# A minibinder for Bacillus 8-oxo-dGTP diphosphatase

Target, 8-oxo-dGTP diphosphatase from Bacillus: MTIPSYKLSVAICVLNKKGEILLVKNKIRGWEFPGGYVDYGETIGEAAVREVKEETGTDIRLTRFLGFEQNIEKQTLISIFEGVHLRGELKKSNETLDVGYFSETLAQQKITRPVYKERIRRCLNPAMIPFSIYYINN

Starting binder: MRDDDRLTVRLRRAEDNPDVYIIEIRYGDVELFDVPVPAPNREQAEHLAHLVGEVMRSFFREEGLAGFDFGPRRKATVVVDLS

Predicted structure:
């Protein structure tokens, strides 16, 4: 009996005290939430904290579950959480082109992918949480 | 410990789409929200339900019910096909 392999990833809507959103600039995908795949042997929280630290140099704490996204073509379940900045100075990694905190307005101007623009809109709108989204085409 | 065992998932078919299943997430007898998932068969839907359940229980162990405070909205919105 063989079950298709699905990948589990996290993406984090990290907010600072001003309510600005943490974004990282990916070479291919453009500006996006920090995140990545969950490694074997780590919890969801451990993966989220690790990914944000690796990509942005900051420590965070998760505060709330926001929703799921499913990428059908990539067979990936993406778990989206809210987090808050605890400490650390922003420092991009070798894998990213840039990192920063942005107002919602500026974040929407910087993000190029419609899926990511809608993700931010949903994550910041209490009436849309929790959400469950799936993609037939990406 | 026993509190995270109260967070459960159930699987049903969507009424209006035979290719979509609904993962129902509960805490005890209270419905938290639904996750619609397209799946080619029940076996794959059950796999996705297992993953969803593990994510929810893992996060619940860290944040408890406080991590699931959704305000007035209780059901997830389904969005099909984004470019």
């Amino acid at each position: 009996m063989t079950i298709p392999s699905y990948k589990l990833s996290v993406a984090i809507c990290v907010l600072n005290k001003k309510g600005e959103i943490l974004l990282v600039k990916n070479k291919i995908r453009g500006w996006e939430f920090p995140g990545g795949y969950v490694d074997y042997g780590e919890t969801i929280g451990e993966a989220a904290v690790r990914e944000v630290k690796e990509e942005t140099g900051t420590d965070i704490r998760l505060t709330r579950f926001l929703g799921f996204e499913q990428n059908i073509e990539k067979q990936t379940l993406i778990s989206i959480f809210e987090g808050v900045h605890l400490r650390g100075e922003l420092k991009k990694s070798n894998e990213t082109l840039d990192v920063g905190y942005f107002s919602e307005t500026l974040a929407q101007q910087k993000i190029t992918r419609p899926v990511y623009k809608e993700r931010i809109r949903r994550c910041l709108n209490p009436a849309m949480i929790p959400f469950s989204i799936y993609y037939i085409n990406n | 410990m026993r509190d995270d065992d109260r967070l459960t998932v159930r699987l049903r078919r969507a009424e209006d789409n035979p290719d979509v299943y609904i993962i129902e997430i509960r805490y005890g007898d209270v419905e938290l929200f639904d996750v619609p998932v397209p799946a080619p068969n029940r076996e794959q839907a059950e796999h996705l339900a297992h993953l969803v359940g593990e994510v929810m229980r893992s996060f619940f162990r860290e944040e408890g019910l406080a991590g699931f405070d959704f305000g007035p909205r209780r059901k997830a919105t389904v969005v099909v096909d984004l470019s």

Every structure and every effect on binding described here was predicted by computation, and none was measured.

## V35H+V55L

The double substitution V35H+V55L was expected to hurt binding severely. In the starting binder, V35 on strand 3 and V55 on helix 1 both lay against target F68, and V55 also met target L8 and I44. The mutant could not be placed reliably on the target. A polar ring or a longer side chain may have fitted this hydrophobic patch poorly, but the two effects could not be separated.

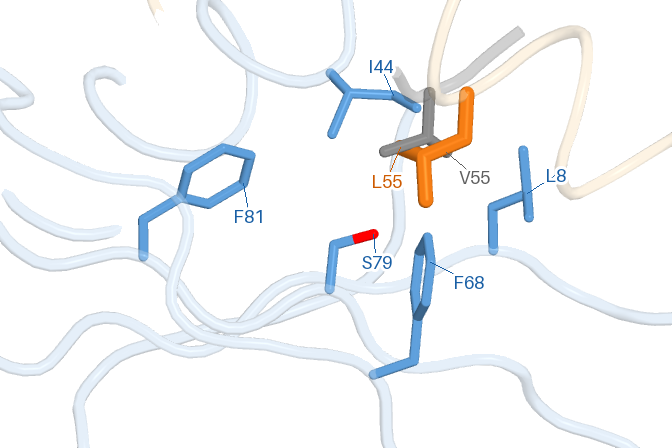
V55L near target L8, I44, F68, S79 and F81, with the old side chain in gray, the new one in orange and target residues in blue. Each close-up shows one of several predicted models, with close polar atoms joined by dashes; the text follows the consensus of the predictions, so the two can differ.

## Q44E

Q44E was expected to make little difference, and the starting binder remained the parent sequence. On helix 1, Q44 had only grazed target P4 and Y6, whereas the glutamate rested against P4. This peripheral site apparently accepted a negative charge without gaining from it.

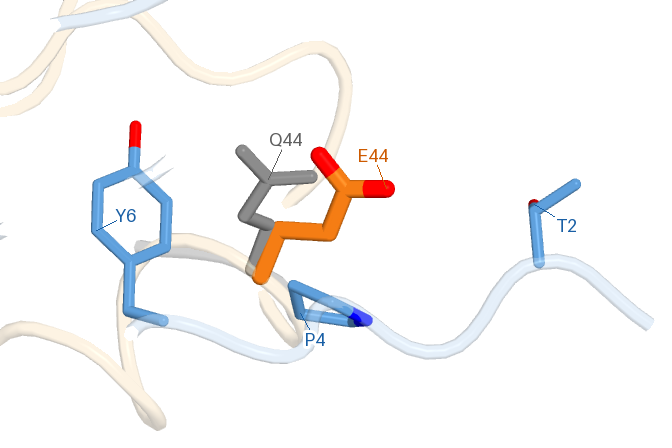
Q44E beside target T2, P4 and Y6.

## P38V+S58E

P38V+S58E was expected to help, and this mutant became the parent sequence. On strand 3, V38 kept the proline's contacts with target I72 and Y134 and added a backbone hydrogen bond to target Q70. On helix 1, S58 had scarcely reached target T43 and I44. E58 lay against both and formed hydrogen bonds with T43 and the backbone of target I44 and G45. Glutamate plausibly suited this site because its carboxylate can reach and accept bonds from hydroxyl and backbone NH groups, although this mutant alone could not apportion the credit.

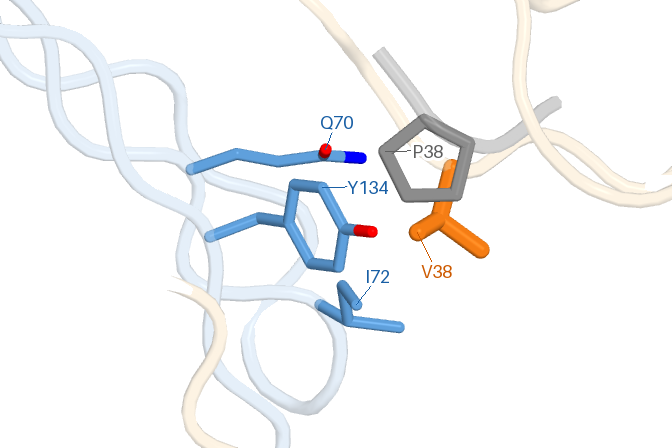
P38V with target Q70, I72 and Y134.

## E58K+G64N

Together, E58K+G64N were expected to hurt badly. K58 still touched target I44, but the hydrogen bonds to target T43, I44 and G45 were gone. Binder loop position 64 made no lasting contact as either glycine or asparagine. The lysine was therefore the likelier cause, since its ammonium group cannot accept hydrogen bonds, though replacing a flexible glycine could also have strained the loop.

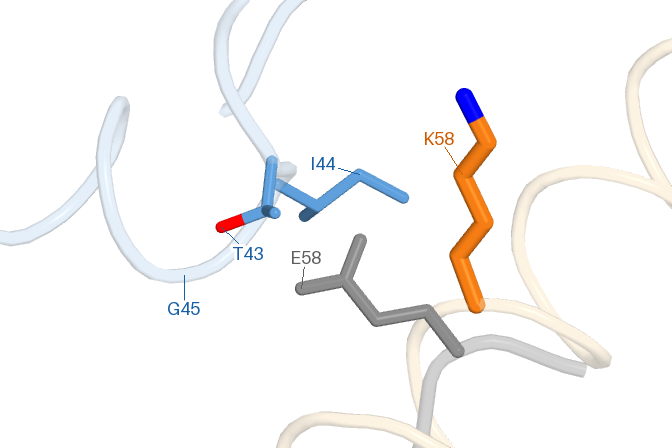
E58K next to target T43, I44 and G45.

## T77D

The loop substitution T77D was expected to help, and it joined P38V+S58E in the parent sequence. T77 had touched target M128 and formed backbone hydrogen bonds with target P130 and S132, while D77 made no persistent contact. The binder shifted, and its V80 and L82 left target Y134. In exchange, binder V55 reached target F65, binder F59 reached target G45, and binder F68 formed a backbone hydrogen bond with target F65. The benefit seemed to be indirect, arising from the new seating.

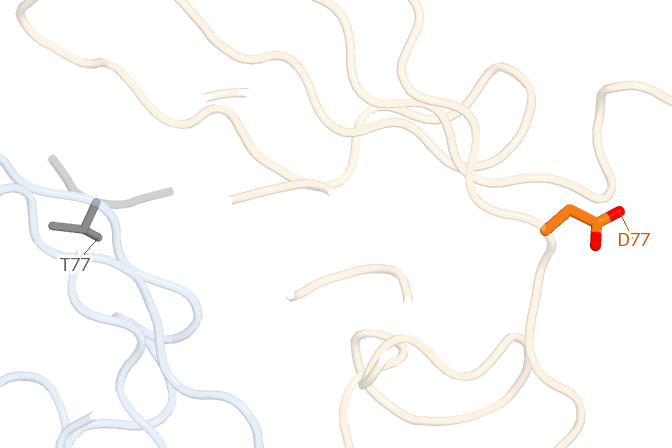
T77D, with the old binder laid onto the new pose and no target residue near enough to be drawn.

## L48V+V52F

L48V+V52F, both on helix 1, was expected to hurt greatly. Binder L48 had nestled against target Y6 and L77, and binder V52 against target F68. No dependable arrangement of the mutant complex emerged. Shortening one side chain may have opened a gap, and enlarging the other may have crowded the target's aromatic ring, but neither change was tested alone.

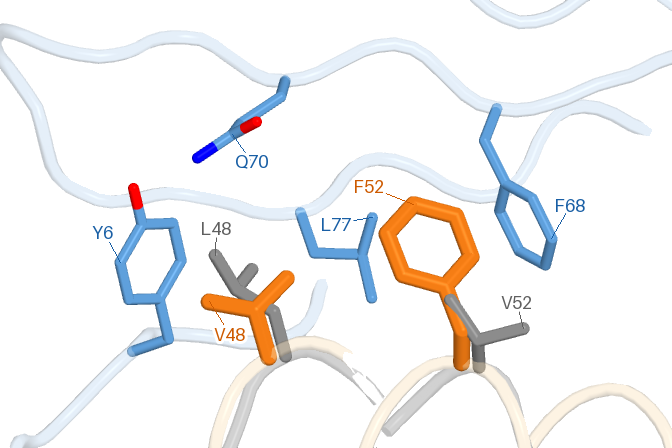
L48V+V52F among target Y6, F68, Q70 and L77.

## V38P

Restoring the original proline through V38P was expected to hurt, so valine stayed. The local contacts did not explain why, because P38 retained the backbone hydrogen bond to target Q70 and the contacts with target I72 and Y134. The binder did shift, and its F68 and F70 lost their backbone bonds to target F65 and T63, respectively. Proline's constrained backbone may have altered how the whole binder sat.

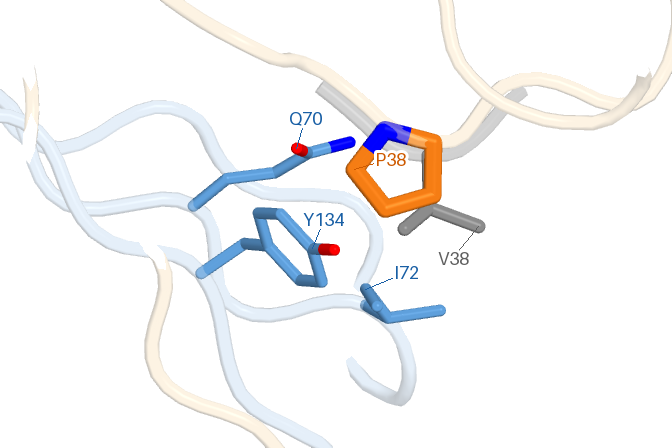
V38P alongside target Q70, I72 and Y134.

## E43A+F70L

E43A+F70L was expected neither to help nor to hurt, and was not kept. Binder E43 on helix 1 had merely brushed target P4, so alanine gave up little. In the binder's loop, L70 preserved the phenylalanine's contacts with target L62, T63 and R64 and its backbone bond to T63, but no longer reached target F81. An aromatic ring appeared dispensable there.

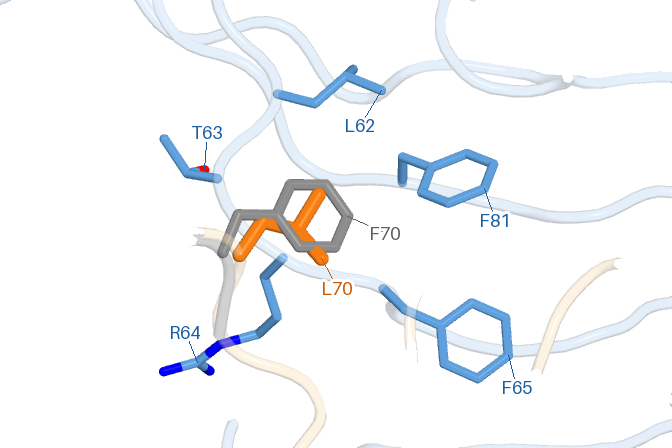
F70L with target L62, T63, R64, F65 and F81.

## F33L+L51V

The pair F33L+L51V was expected to hurt substantially. On strand 3, F33 had spanned target F65, F68 and P130, of which leucine reached only P130. On helix 1, shortening L51 to valine preserved contact with target L8 and L77 but lost Y6. Binder V55 also parted from target L8 and S79. Trimming two hydrophobic side chains at once probably loosened the centre of the interface.

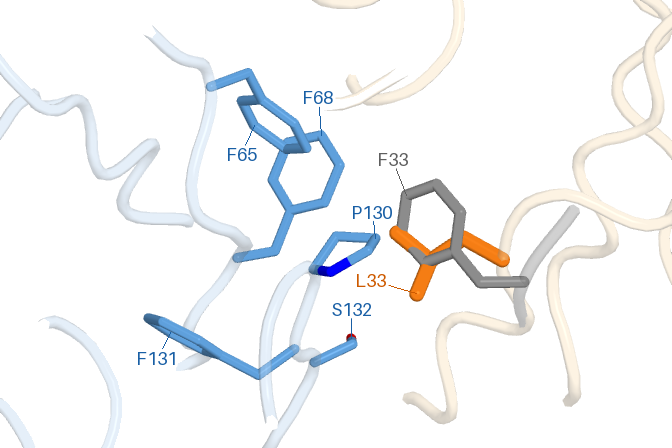
F33L near target F65, F68, P130, F131 and S132.

## E58H

On its own, E58H was expected to hurt. Histidine stayed against target T43 and I44 and kept a hydrogen bond to the backbone of target G45, but lost those to T43 and the I44 backbone. The pose shifted, and binder F59 drew away from target I44 and G45. An imidazole can accept a hydrogen bond, yet it seemed only a partial replacement for the carboxylate.

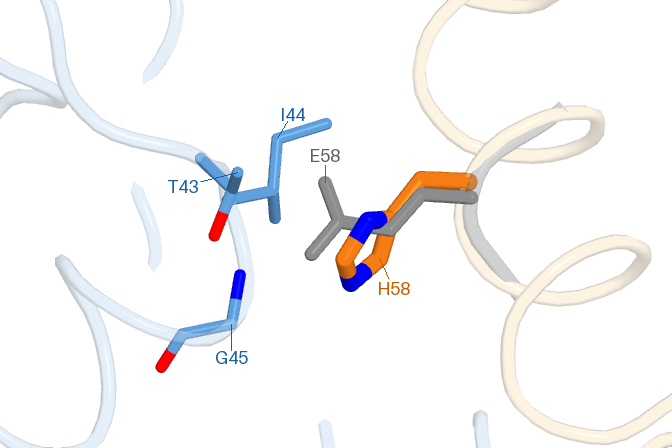
E58H beside target T43, I44 and G45.

## P40R+E43A

No appreciable change was expected from P40R+E43A, and the parent sequence stood. Binder P40, in a loop, had no stable target contact, and arginine only skimmed target Q75. Alanine at binder position 43 again removed a faint contact with target P4. Elsewhere, the salt bridge between binder D69 and target R64 disappeared, suggesting that it was not essential.

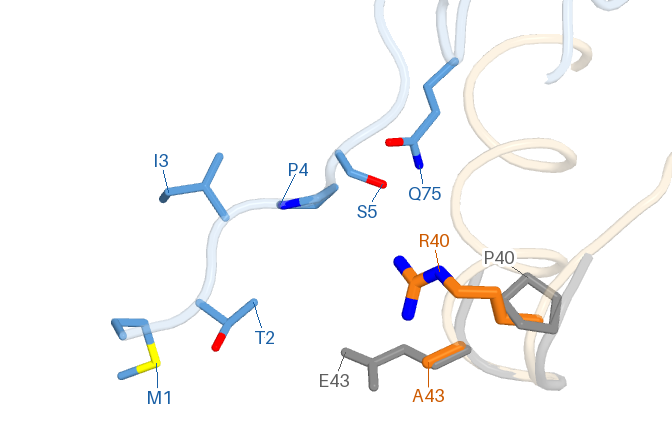
P40R+E43A with target residues M1 through S5 and Q75.

## L82I

L82I was expected to leave binding much as it was, and was not adopted. Neither side chain engaged the target from this position near the binder's C terminus. The mutant lacked the salt bridge of binder D69 and the backbone bonds of binder F68 and F70, at no evident cost. Loss of those same backbone bonds was thus unlikely to account for the V38P result by itself.

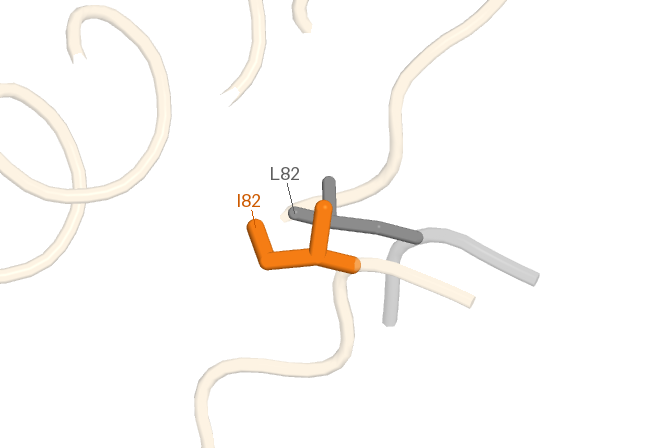
L82I, with no target residue close enough to be shown.

## P36A+E58K

P36A+E58K was expected to hurt sharply. In the parent sequence, P36 on strand 3 leaned on target Y134, and E58 was hydrogen-bonded to target T43, I44 and G45. The mutant's placement was too uncertain for its contacts to be read. A second poor result with K58 strengthened the inference that lysine was unsuitable, without clearing P36A.

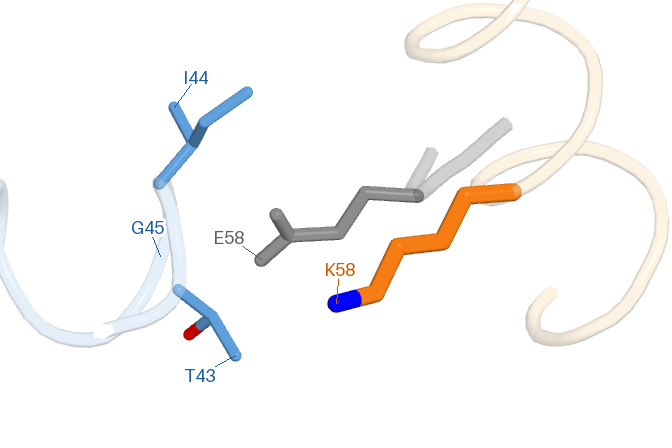
E58K near target T43, I44 and G45, with the mutant laid onto the earlier design's pose.

## V79R

The expected effect of V79R was roughly neutral, so the parent sequence was retained. V79 on strand 4 had no regular contact with the target, and arginine barely reached target M128. The binder shifted and traded some contacts, with its F68 meeting target R64 and its F70 leaving target T63 while gaining P130. The charge was probably tolerated because it lay outside the main interface.

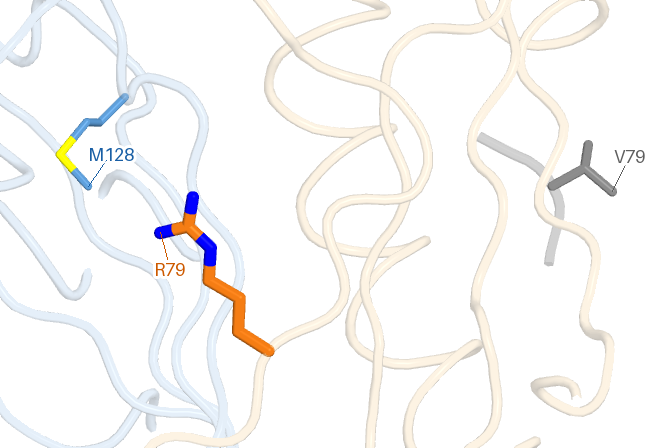
V79R and target M128, with the old binder laid onto the new pose.

## M56E+D69L

M56E+D69L was expected to hurt heavily. M56 on helix 1 had pressed against target F65 and F68, which glutamate hardly touched. In the binder's loop, L69 gave up the aspartate's salt bridge to target R64 and found no new partner. Since that bridge had vanished harmlessly in other mutants, placing a charge against aromatic rings was the more plausible cause, though it was not isolated.

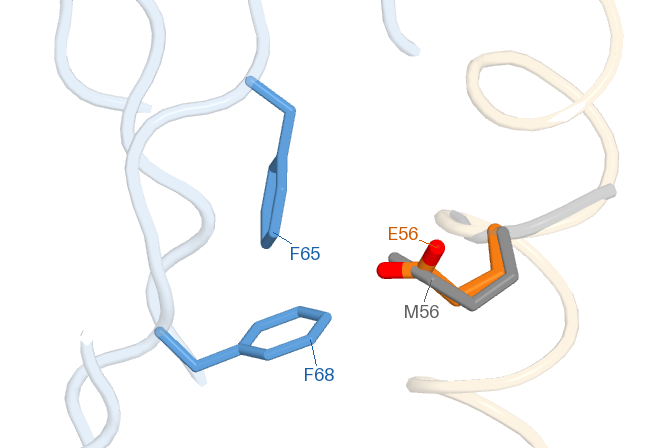
M56E next to target F65 and F68.

## F33H+H47D

With F33H+H47D, binding was expected to stay about level, and neither substitution was carried forward. Binder H33 lost target F65 and F68 but kept P130, met F131 and S132, and formed a hydrogen bond to S132. On helix 1, D47 exchanged the histidine's contacts with target P4 and Y6 for a hydrogen bond to target S5. These new interactions may have offset the lost packing, a compensation that L33 had not offered.

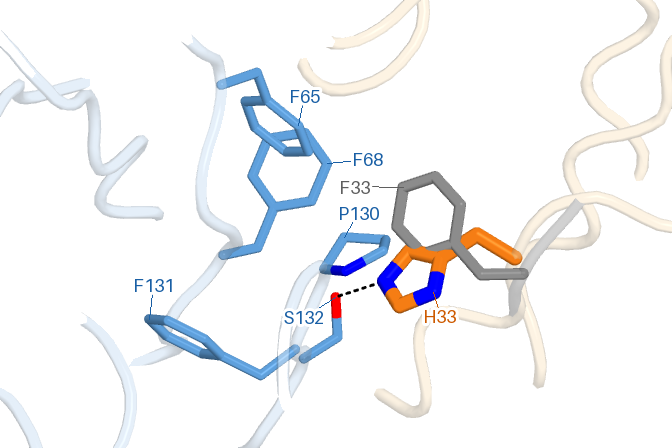
F33H among target F65, F68, P130, F131 and S132.

## E58I

The single substitution E58I was expected to hurt severely. Isoleucine made only glancing contact with target T43 and none of the glutamate's hydrogen bonds. The binder shifted, and its F33, V37 and L51 lost target F68, Q70 and Y6, respectively. Set beside the milder predicted loss with histidine, this suggested that hydrogen bond acceptance at binder position 58 helped to position the wider interface.

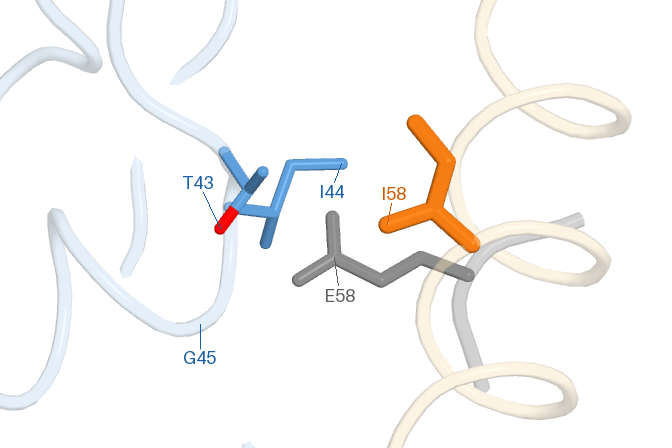
E58I with target T43, I44 and G45.

## V37R+F70M

V37R+F70M was expected to hurt by a wide margin. On strand 3, V37 had rested on target Q70, whereas arginine lay against target Y134. The neighbouring binder V38 lost both its backbone bond to Q70 and its contact with target I72. Binder M70 kept the phenylalanine's interactions with target L62, T63, R64 and F81 and added F65. Disturbance of the strand by the long, charged arginine was therefore the likelier explanation.

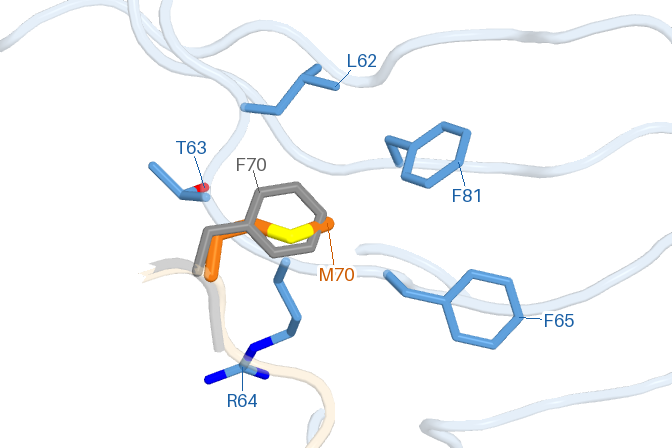
F70M near target L62, T63, R64, F65 and F81.

## What the target wanted from a binder

The best design overall carried P38V+S58E+T77D. Its interface was modelled with confidence, and it was predicted to bind better than the starting binder.

Its sequence: MRDDDRLTVRLRRAEDNPDVYIIEIRYGDVELFDVPVVAPNREQAEHLAHLVGEVMREFFREEGLAGFDFGPRRKADVVVDLS

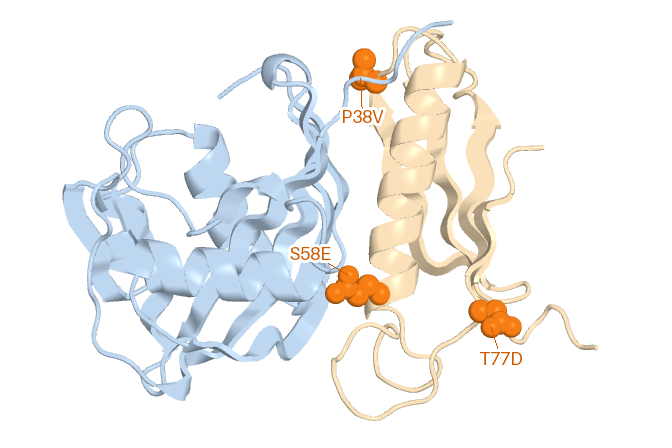
The whole final complex, with the target in pale blue, the binder in pale orange and the side chains of P38V+S58E+T77D as orange spheres.

The predictions favored a hydrophobic face on binder helix 1, formed by L48, L51, V52, V55, M56 and F59 and supported by F33 and V35 on strand 3. These covered a target surface that included Y6, L8, I44, F65, F68, L77 and F81. Paired substitutions that resized the helix's side chains or introduced a charge among them fared poorly, although histidine at binder position 33 was tolerated alongside H47D.

The clearest polar preference was for glutamate at binder position 58, bonded to target T43 and the backbone of I44 and G45. Histidine, isoleucine and both mutants carrying lysine there were disfavored. Beside target Q70, I72 and Y134, the predictions preferred valine to proline at binder position 38 and, less certainly, valine to arginine at 37. Aspartate was favored over threonine at binder position 77, apparently through its effect on the pose.

Binder position 70 kept most of its contacts with any of the sizeable nonpolar side chains tried, while changes at positions 40, 43, 44, 79 and 82 offered little. Overall, the predictions favored preserving the fit of the hydrophobic face, the glutamate beside it and the compact valines of strand 3.